# Substitutions in a minibinder against an Acetobacteraceae DUF3775 domain-containing protein

Target, a DUF3775 domain-containing protein from Acetobacteraceae: MSDSTDDDEFDLGISLETVATVVDHLRAIQDDEGDENIDPDDEEPEEGEEDFDEDTLATFIEELNEDEQAALVALAWTGRGDYEADQWEEAVAMAKERGAGLSTAEYLLQMDMAGDLVAEGLAVFGISVEDVER

Starting binder: SRRLRRYQIMARLLRLMVERGRERAPKEVEKFRRALRRFRRELRKAEGVSREEFRRRLKDILREQREAMRGFKELVRARQ

Modelled complex:
């Protein structure tokens, strides 16, 4: 029987590659709002480009299973400080019961700094999102 | 450039989407995969070209990718 890392055996319910890619996309969407000295060509969105960014992320998240979607929300809450690492199952259960009329994607897109919060949630579990190969 | 970086990030997400979709809808995923392959090829070609040429090349490719995504999304909804 091969040894597993604590992350493999603990199993957040979602692959680290998937989390890291979602973090990258959330950060990319949110960086739009902060630039003051932008190359004008880089600032002009093509027709429908911004809608496509958010739509692509939402489509991907909708394809994730219930456990994966709950893990994303629970990581954001953990990074925000609502839950500690040893409360992971509680956070996941609450994320599944959240229900508030917003899809997981809509919820994360409306959450301030969501990409950074998910990344911080991984850091609580000892995982630097920047170290995840993707 | 920032715009190229954003499309590279999007392409990685789309690749994961293709990989996950192959088990559920192989035929429709193939159409989407072909569009994604062209999208990634054009992104590679975009390195080193002028900004004007970059924008012109990507306009048609982004439209094509959006259309392929729409077809993929309809299939996913039908399976829900």

All structures and binding outcomes described here are computed, and none comes from an experiment.

(1) Two binder substitutions, V to H at position 76 and Q to Y at position 80, weaken predicted binding relative to the starting design, which is the reference until a variant improves on it. V76 in helix 3 rests against target E63, while Q80 only grazes target E62. The variant has no reliable modelled pose, and neither substitution can be singled out.

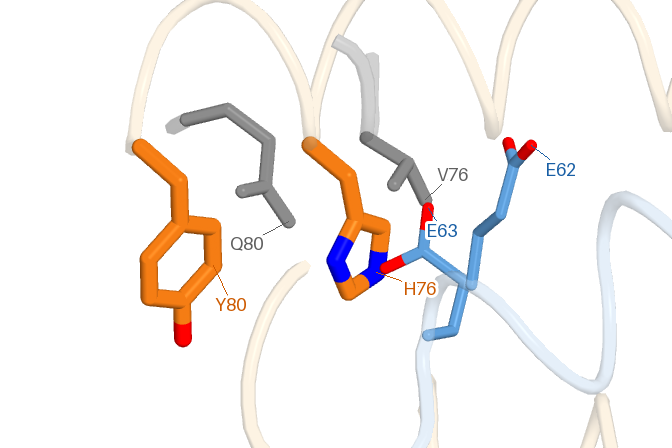
Binder V76 to H and Q80 to Y near target E62 and E63, with old side chains gray, new ones orange and target residues blue. Each close-up shows one of several predicted models, with close polar atoms joined by dashes; only those that persist from model to model count as bonds in the text.

(2) With R to H at position 6, M to V at position 17 and Q to R at position 65, predicted binding is much weaker. In the reference, R6 forms salt bridges with target D32 and D53, M17 contacts target T56, T59 and F60, and Q65 meets target F52. The new contacts are uncertain, but a short, mostly neutral histidine is unlikely to keep both bridges.

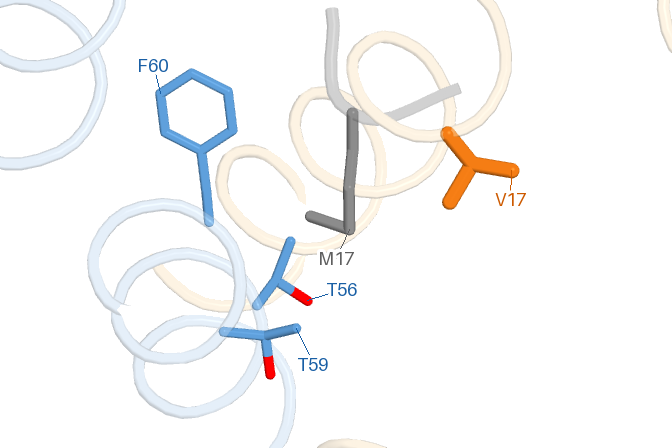
Binder M17 to V, overlaid on the reference pose, with target T56, T59 and F60.

(3) R to Y at position 24 is predicted to improve binding greatly. This helix 1 residue trades a salt bridge with target E63 for a hydrogen bond and packing against the same glutamate. Tyrosine may suit this pose because it offers both a hydroxyl and a broad ring surface. This variant becomes the reference.

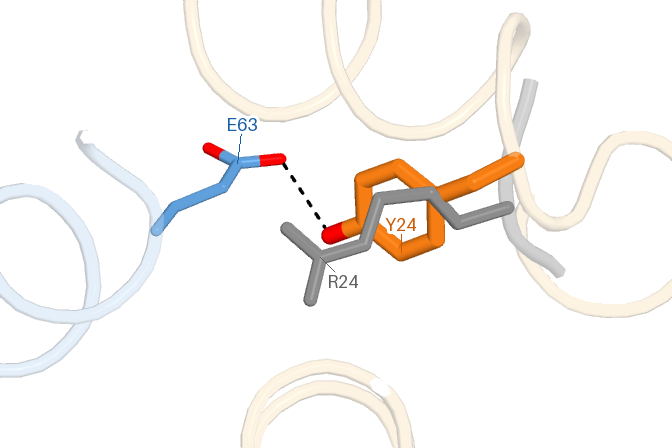
Binder R24 to Y beside target E63.

(4) Combining R to N at position 3, M to Y at position 17 and R to Y at position 20 sharply weakens predicted binding. R3 and R20 pair with target E49 and E68, respectively, on either side of M17 along helix 1. No dependable pose emerges, and lost charge or crowding at position 17 could each contribute.

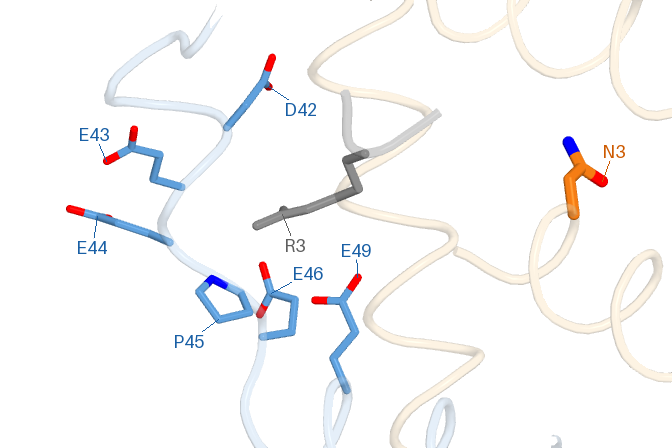
Binder R3 to N, overlaid on the reference pose, with target D42 through E46 and E49.

(5) L to P at position 13 is predicted to impair binding. Leucine in the middle of helix 1 touches target T21, H25, T56, L57 and F60, of which proline keeps only T21 and F60. Proline also lacks a backbone amide hydrogen and may distort the helix.

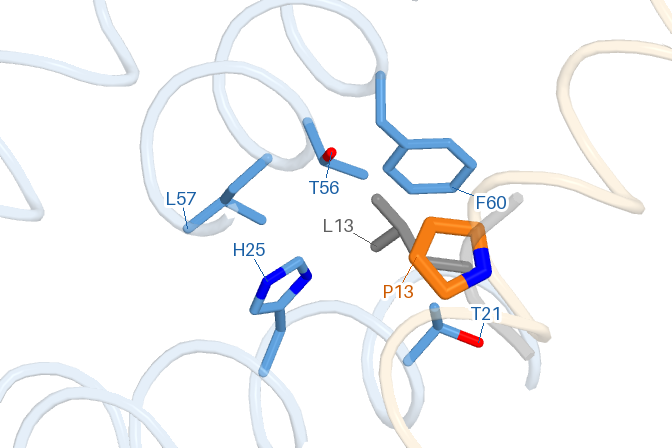
Binder L13 to P among target T21, H25, T56, L57 and F60.

(6) For L to K at position 62 with Q to F at position 65, predicted binding is far weaker. Both original helix 3 residues lie against target F52. Phenylalanine keeps that contact, whereas lysine pairs with target E49, and binder Y7 stops packing on that glutamate. The new bridge may not repay the lost packing here, although the two substitutions are not separated.

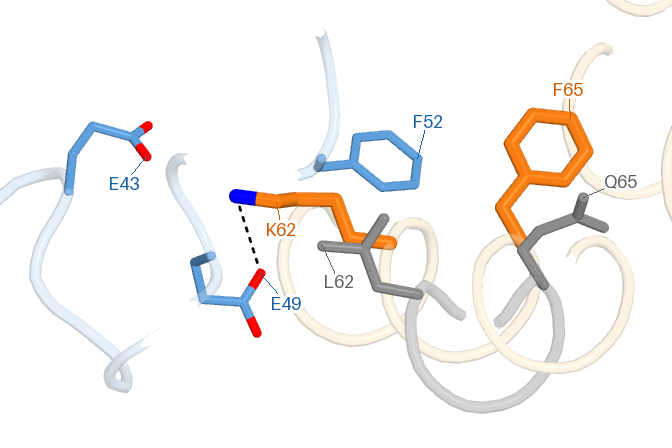
Binder L62 to K and Q65 to F with target E43, E49 and F52.

(7) L to I at position 13 and L to F at position 16 together greatly impair predicted binding. I13 loses target T56, while F16 retains target E17, T21 and F60. So small a change in contacts does not explain the size of the effect.

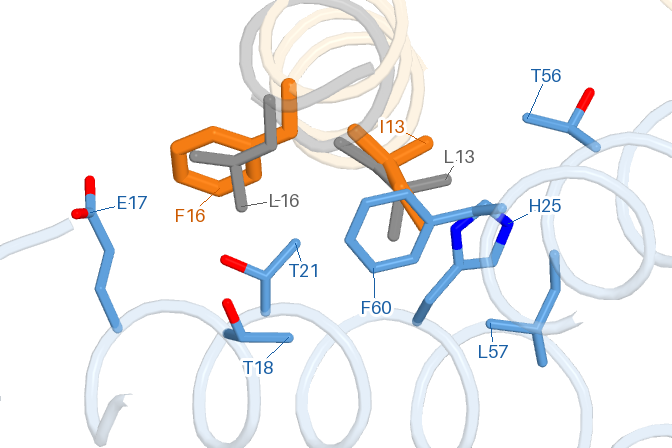
Binder L13 to I and L16 to F near target E17, T21, T56 and F60.

(8) R to K at position 20, L to V at position 58 and F to P at position 72 give much weaker predicted binding. In the reference, R20 reaches target E63, L64 and E68, F72 touches target E63, and L58 has no steady partner. The variant cannot be placed reliably, perhaps because lysine is shorter or proline disrupts helix 3.

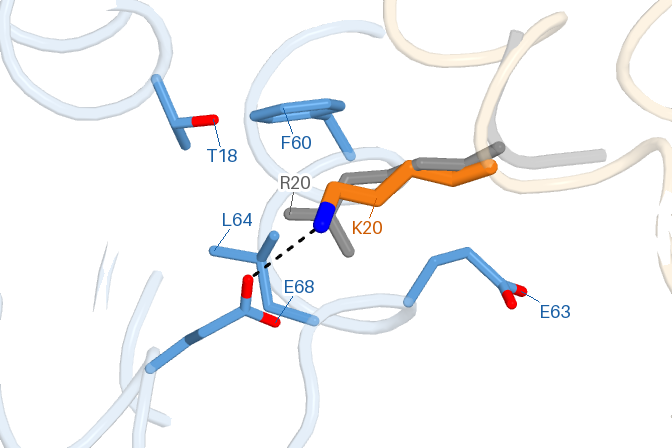
Binder R20 to K near target E63, L64 and E68.

(9) K to Y at position 73 is predicted to impair binding severely. Tyrosine still touches target T59 but gives up lysine's packing and salt bridge with target D55, and binder Y24 also stops packing against target E63. In this pose, the charge pair probably helps seat helix 3.

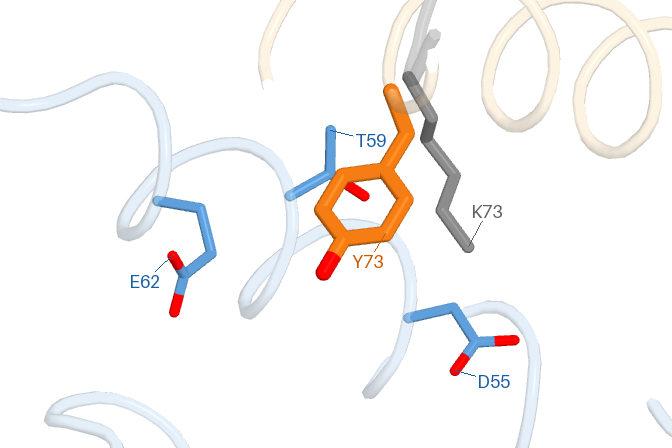
Binder K73 to Y with target D55, T59 and E62.

(10) On its own, M to V at position 17 makes predicted binding much weaker. Methionine extends across target T56, T59 and F60, and no credible pose is found with valine. The short, branched side chain probably cannot fill that space and is less suited to a helix. This substitution could also account for the result of variant 2.

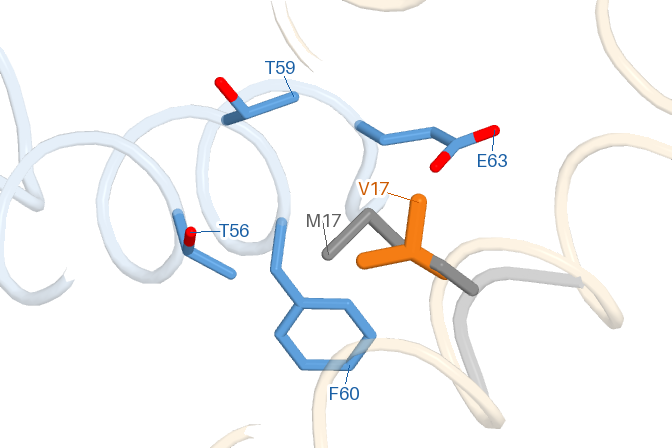
Binder M17 to V facing target T56, T59, F60 and E63.

(11) Pairing L to F at position 13 with K to M at position 59 greatly weakens predicted binding. L13 occupies the patch around target H25 and F60, and K59 bridges to target E46. The resulting pose is uncertain, leaving an oversized ring and a lost charge as possible causes.

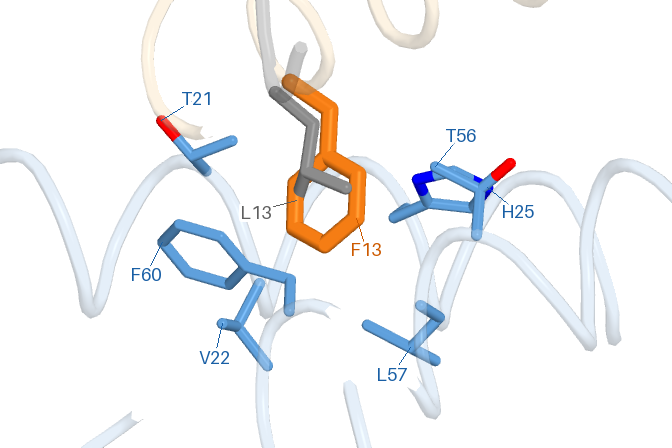
Binder L13 to F near target T21, H25, L57 and F60.

(12) With M to R at position 17 and Y to K at position 24, predicted binding is again far weaker. The substitutions replace the methionine on target F60 and the tyrosine on target E63, and no trustworthy pose results. Positive charge seems a poor replacement for this packing, even against an acidic target.

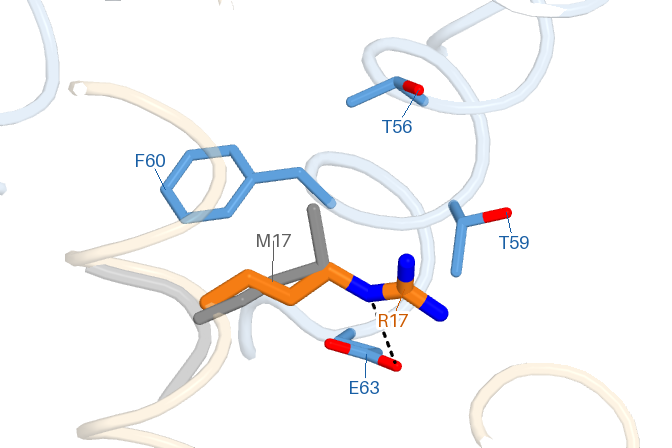
Binder M17 to R with target T56, T59, F60 and E63.

(13) R to G at position 3 and R to W at position 15 are predicted to impair binding. R3 bonds to the backbone of target E44 and pairs with target E49, while R15 pairs with target E17. Neither replacement holds a steady contact, suggesting that at least one of these arginines is useful.

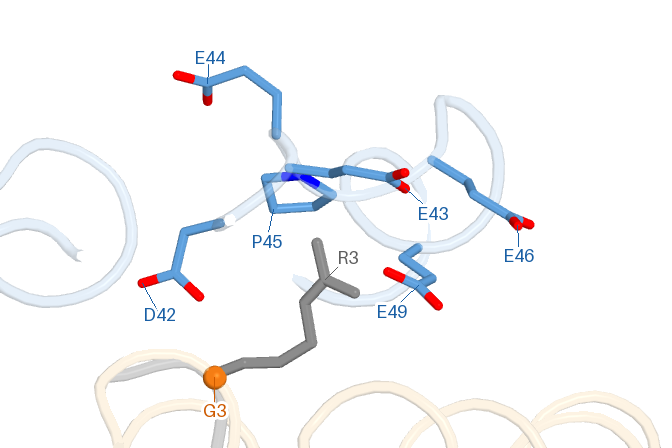
Binder R3 to G beside target D42 through E46 and E49.

(14) Y to R at position 24 with R to E at position 40 weakens predicted binding. R24 regains its salt bridge to target E63 at the expense of tyrosine's packing and hydrogen bond. Position 40 in helix 2 has no steady target contact either way, so variant 3 points to the reversal as the likelier cause.

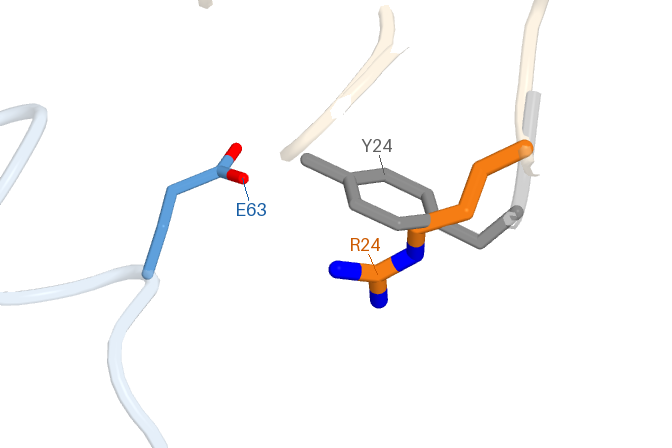
Binder Y24 to R beside target E63.

(15) With R to A at position 33 and R to E at position 40, predicted binding is stronger. Neither helix 2 position contacts the target steadily, before or after, so contacts do not explain the gain. Less repulsion within this arginine-rich helix may stabilize the binder. Both substitutions join Y24 in the new reference.

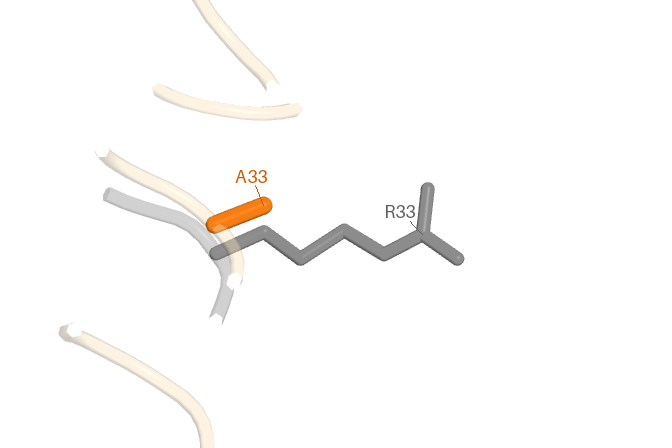
Binder R33 to A, with no target residue close enough to draw.

(16) Y to R at position 24, V to A at position 29 and L to K at position 62 are predicted to improve binding. Position 24 loses target E63, position 29 stays off the interface, and position 62 exchanges packing on target F52 for a salt bridge with target E46, rather than with target E49 as in variant 6. Binder M17, F72 and V76 gain contacts with target E63, T56 and T59, respectively, while binder L13 and L14 lose target T56. The binder appears to settle differently, and no single substitution can be credited. All three carry into the reference.

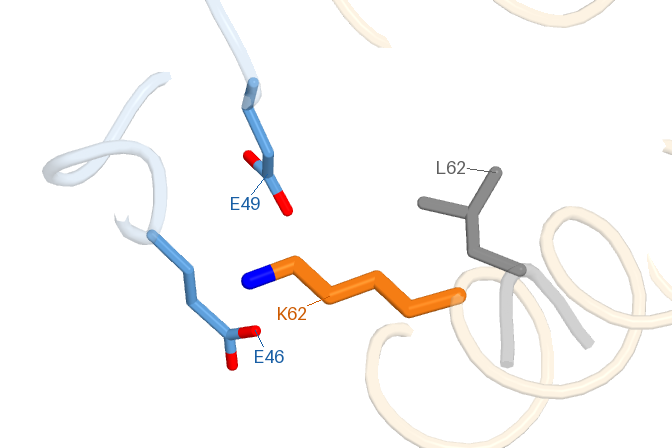
Binder L62 to K near target E46 and E49, with the old binder overlaid on the new pose.

(17) I to K at position 9, L to Q at position 16 and V to N at position 76 leave predicted binding much weaker. In the reference, I9 covers target D24 and H25, L16 covers target E17, T21 and F60, and V76 covers target T59 and E63. No reliable pose remains, plausibly because polar side chains replace nonpolar packing on both helices.

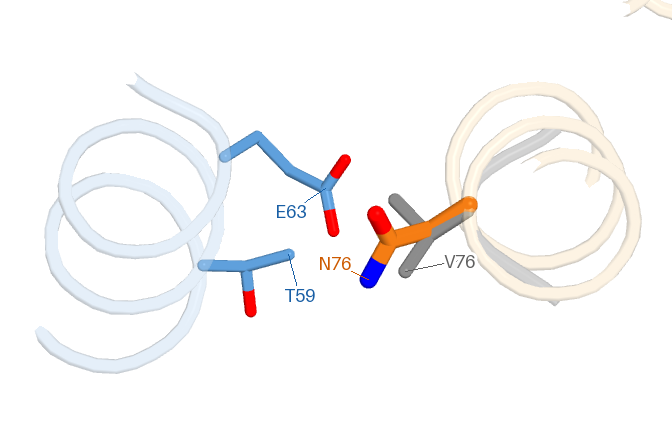
Binder V76 to N, overlaid on the reference pose, with target T59 and E63.

(18) S to E at position 1 with R to N at position 66 is predicted to impair binding. S1 only brushes target D39, R66 bridges to target E46, and neither replacement keeps a steady contact. The lost bridge may matter, as may added negative charge beside the target's acidic loop.

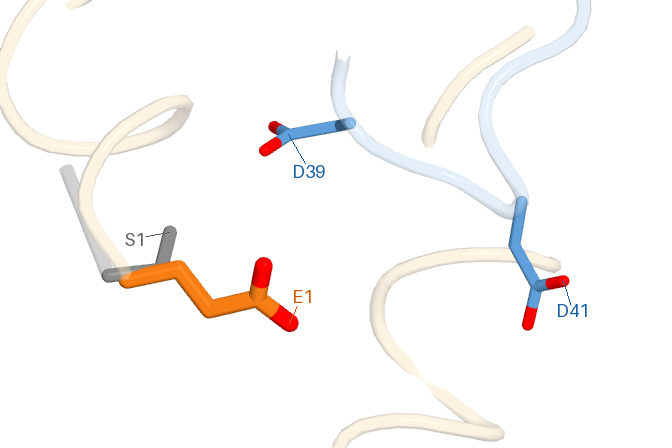
Binder S1 to E near target D39 and D41.

(19) After I to L at position 9 and K to H at position 62, predicted binding is weaker. Leucine preserves packing on target D24 and H25 and adds a backbone hydrogen bond to the latter. Histidine, however, scarcely reaches target E46, so losing lysine's salt bridge is a plausible cause, though it is not isolated.

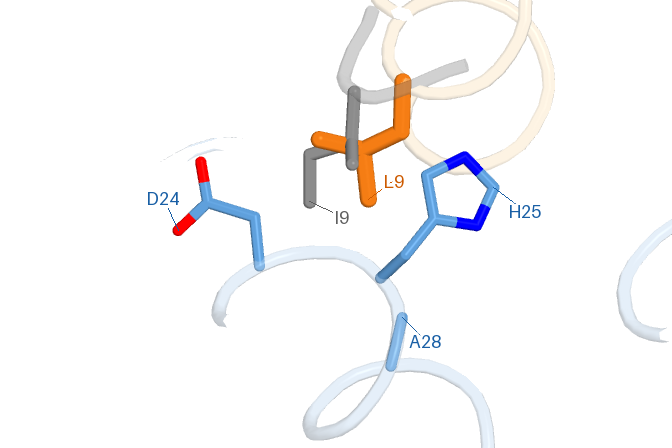
Binder I9 to L with target D24, H25 and A28.

Variant 16 ranks highest, with much stronger predicted binding than the start. It carries V to A at position 29, R to A at position 33, R to E at position 40 and L to K at position 62, while position 24 is once more arginine.

Final binder: SRRLRRYQIMARLLRLMVERGRERAPKEAEKFARALRRFERELRKAEGVSREEFRRRLKDIKREQREAMRGFKELVRARQ

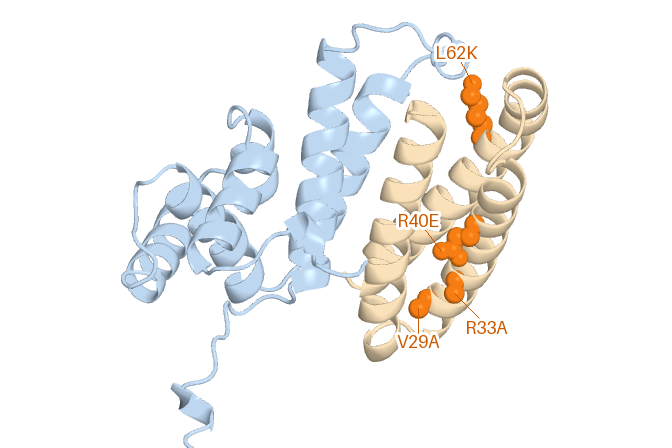
The final complex, with the target pale blue, the binder pale orange and side chains that differ from the start as orange spheres.

Against this target, the predictions favor a nonpolar stripe on helix 1, formed by I9, M10, L13, L16 and M17, that covers target T21, H25, F52, L57 and F60. Leucine at position 13 and methionine at position 17 have the clearest support, since every variant that replaces either fares worse. Helix 3 extends the packing through M69, F72 and V76, against target F52, T56, T59 and E63.

Around this core, the predictions favor long, positive side chains that reach particular carboxylates. Binder R3 pairs with target E49, R6 with target D32 and D53, R20 with target E68, and K62 and R66 with target E46. Some preferences depend on context: tyrosine at position 24 helps greatly on its own yet is absent from the best design, and K62 occurs in both a losing and a winning combination. Away from the interface, less positive charge on helix 2 appears helpful. The predictions disfavor proline in the contacting helices, tyrosine in place of K73, and combinations that put polar or aromatic residues into the helix 1 stripe or remove the basic residues around it.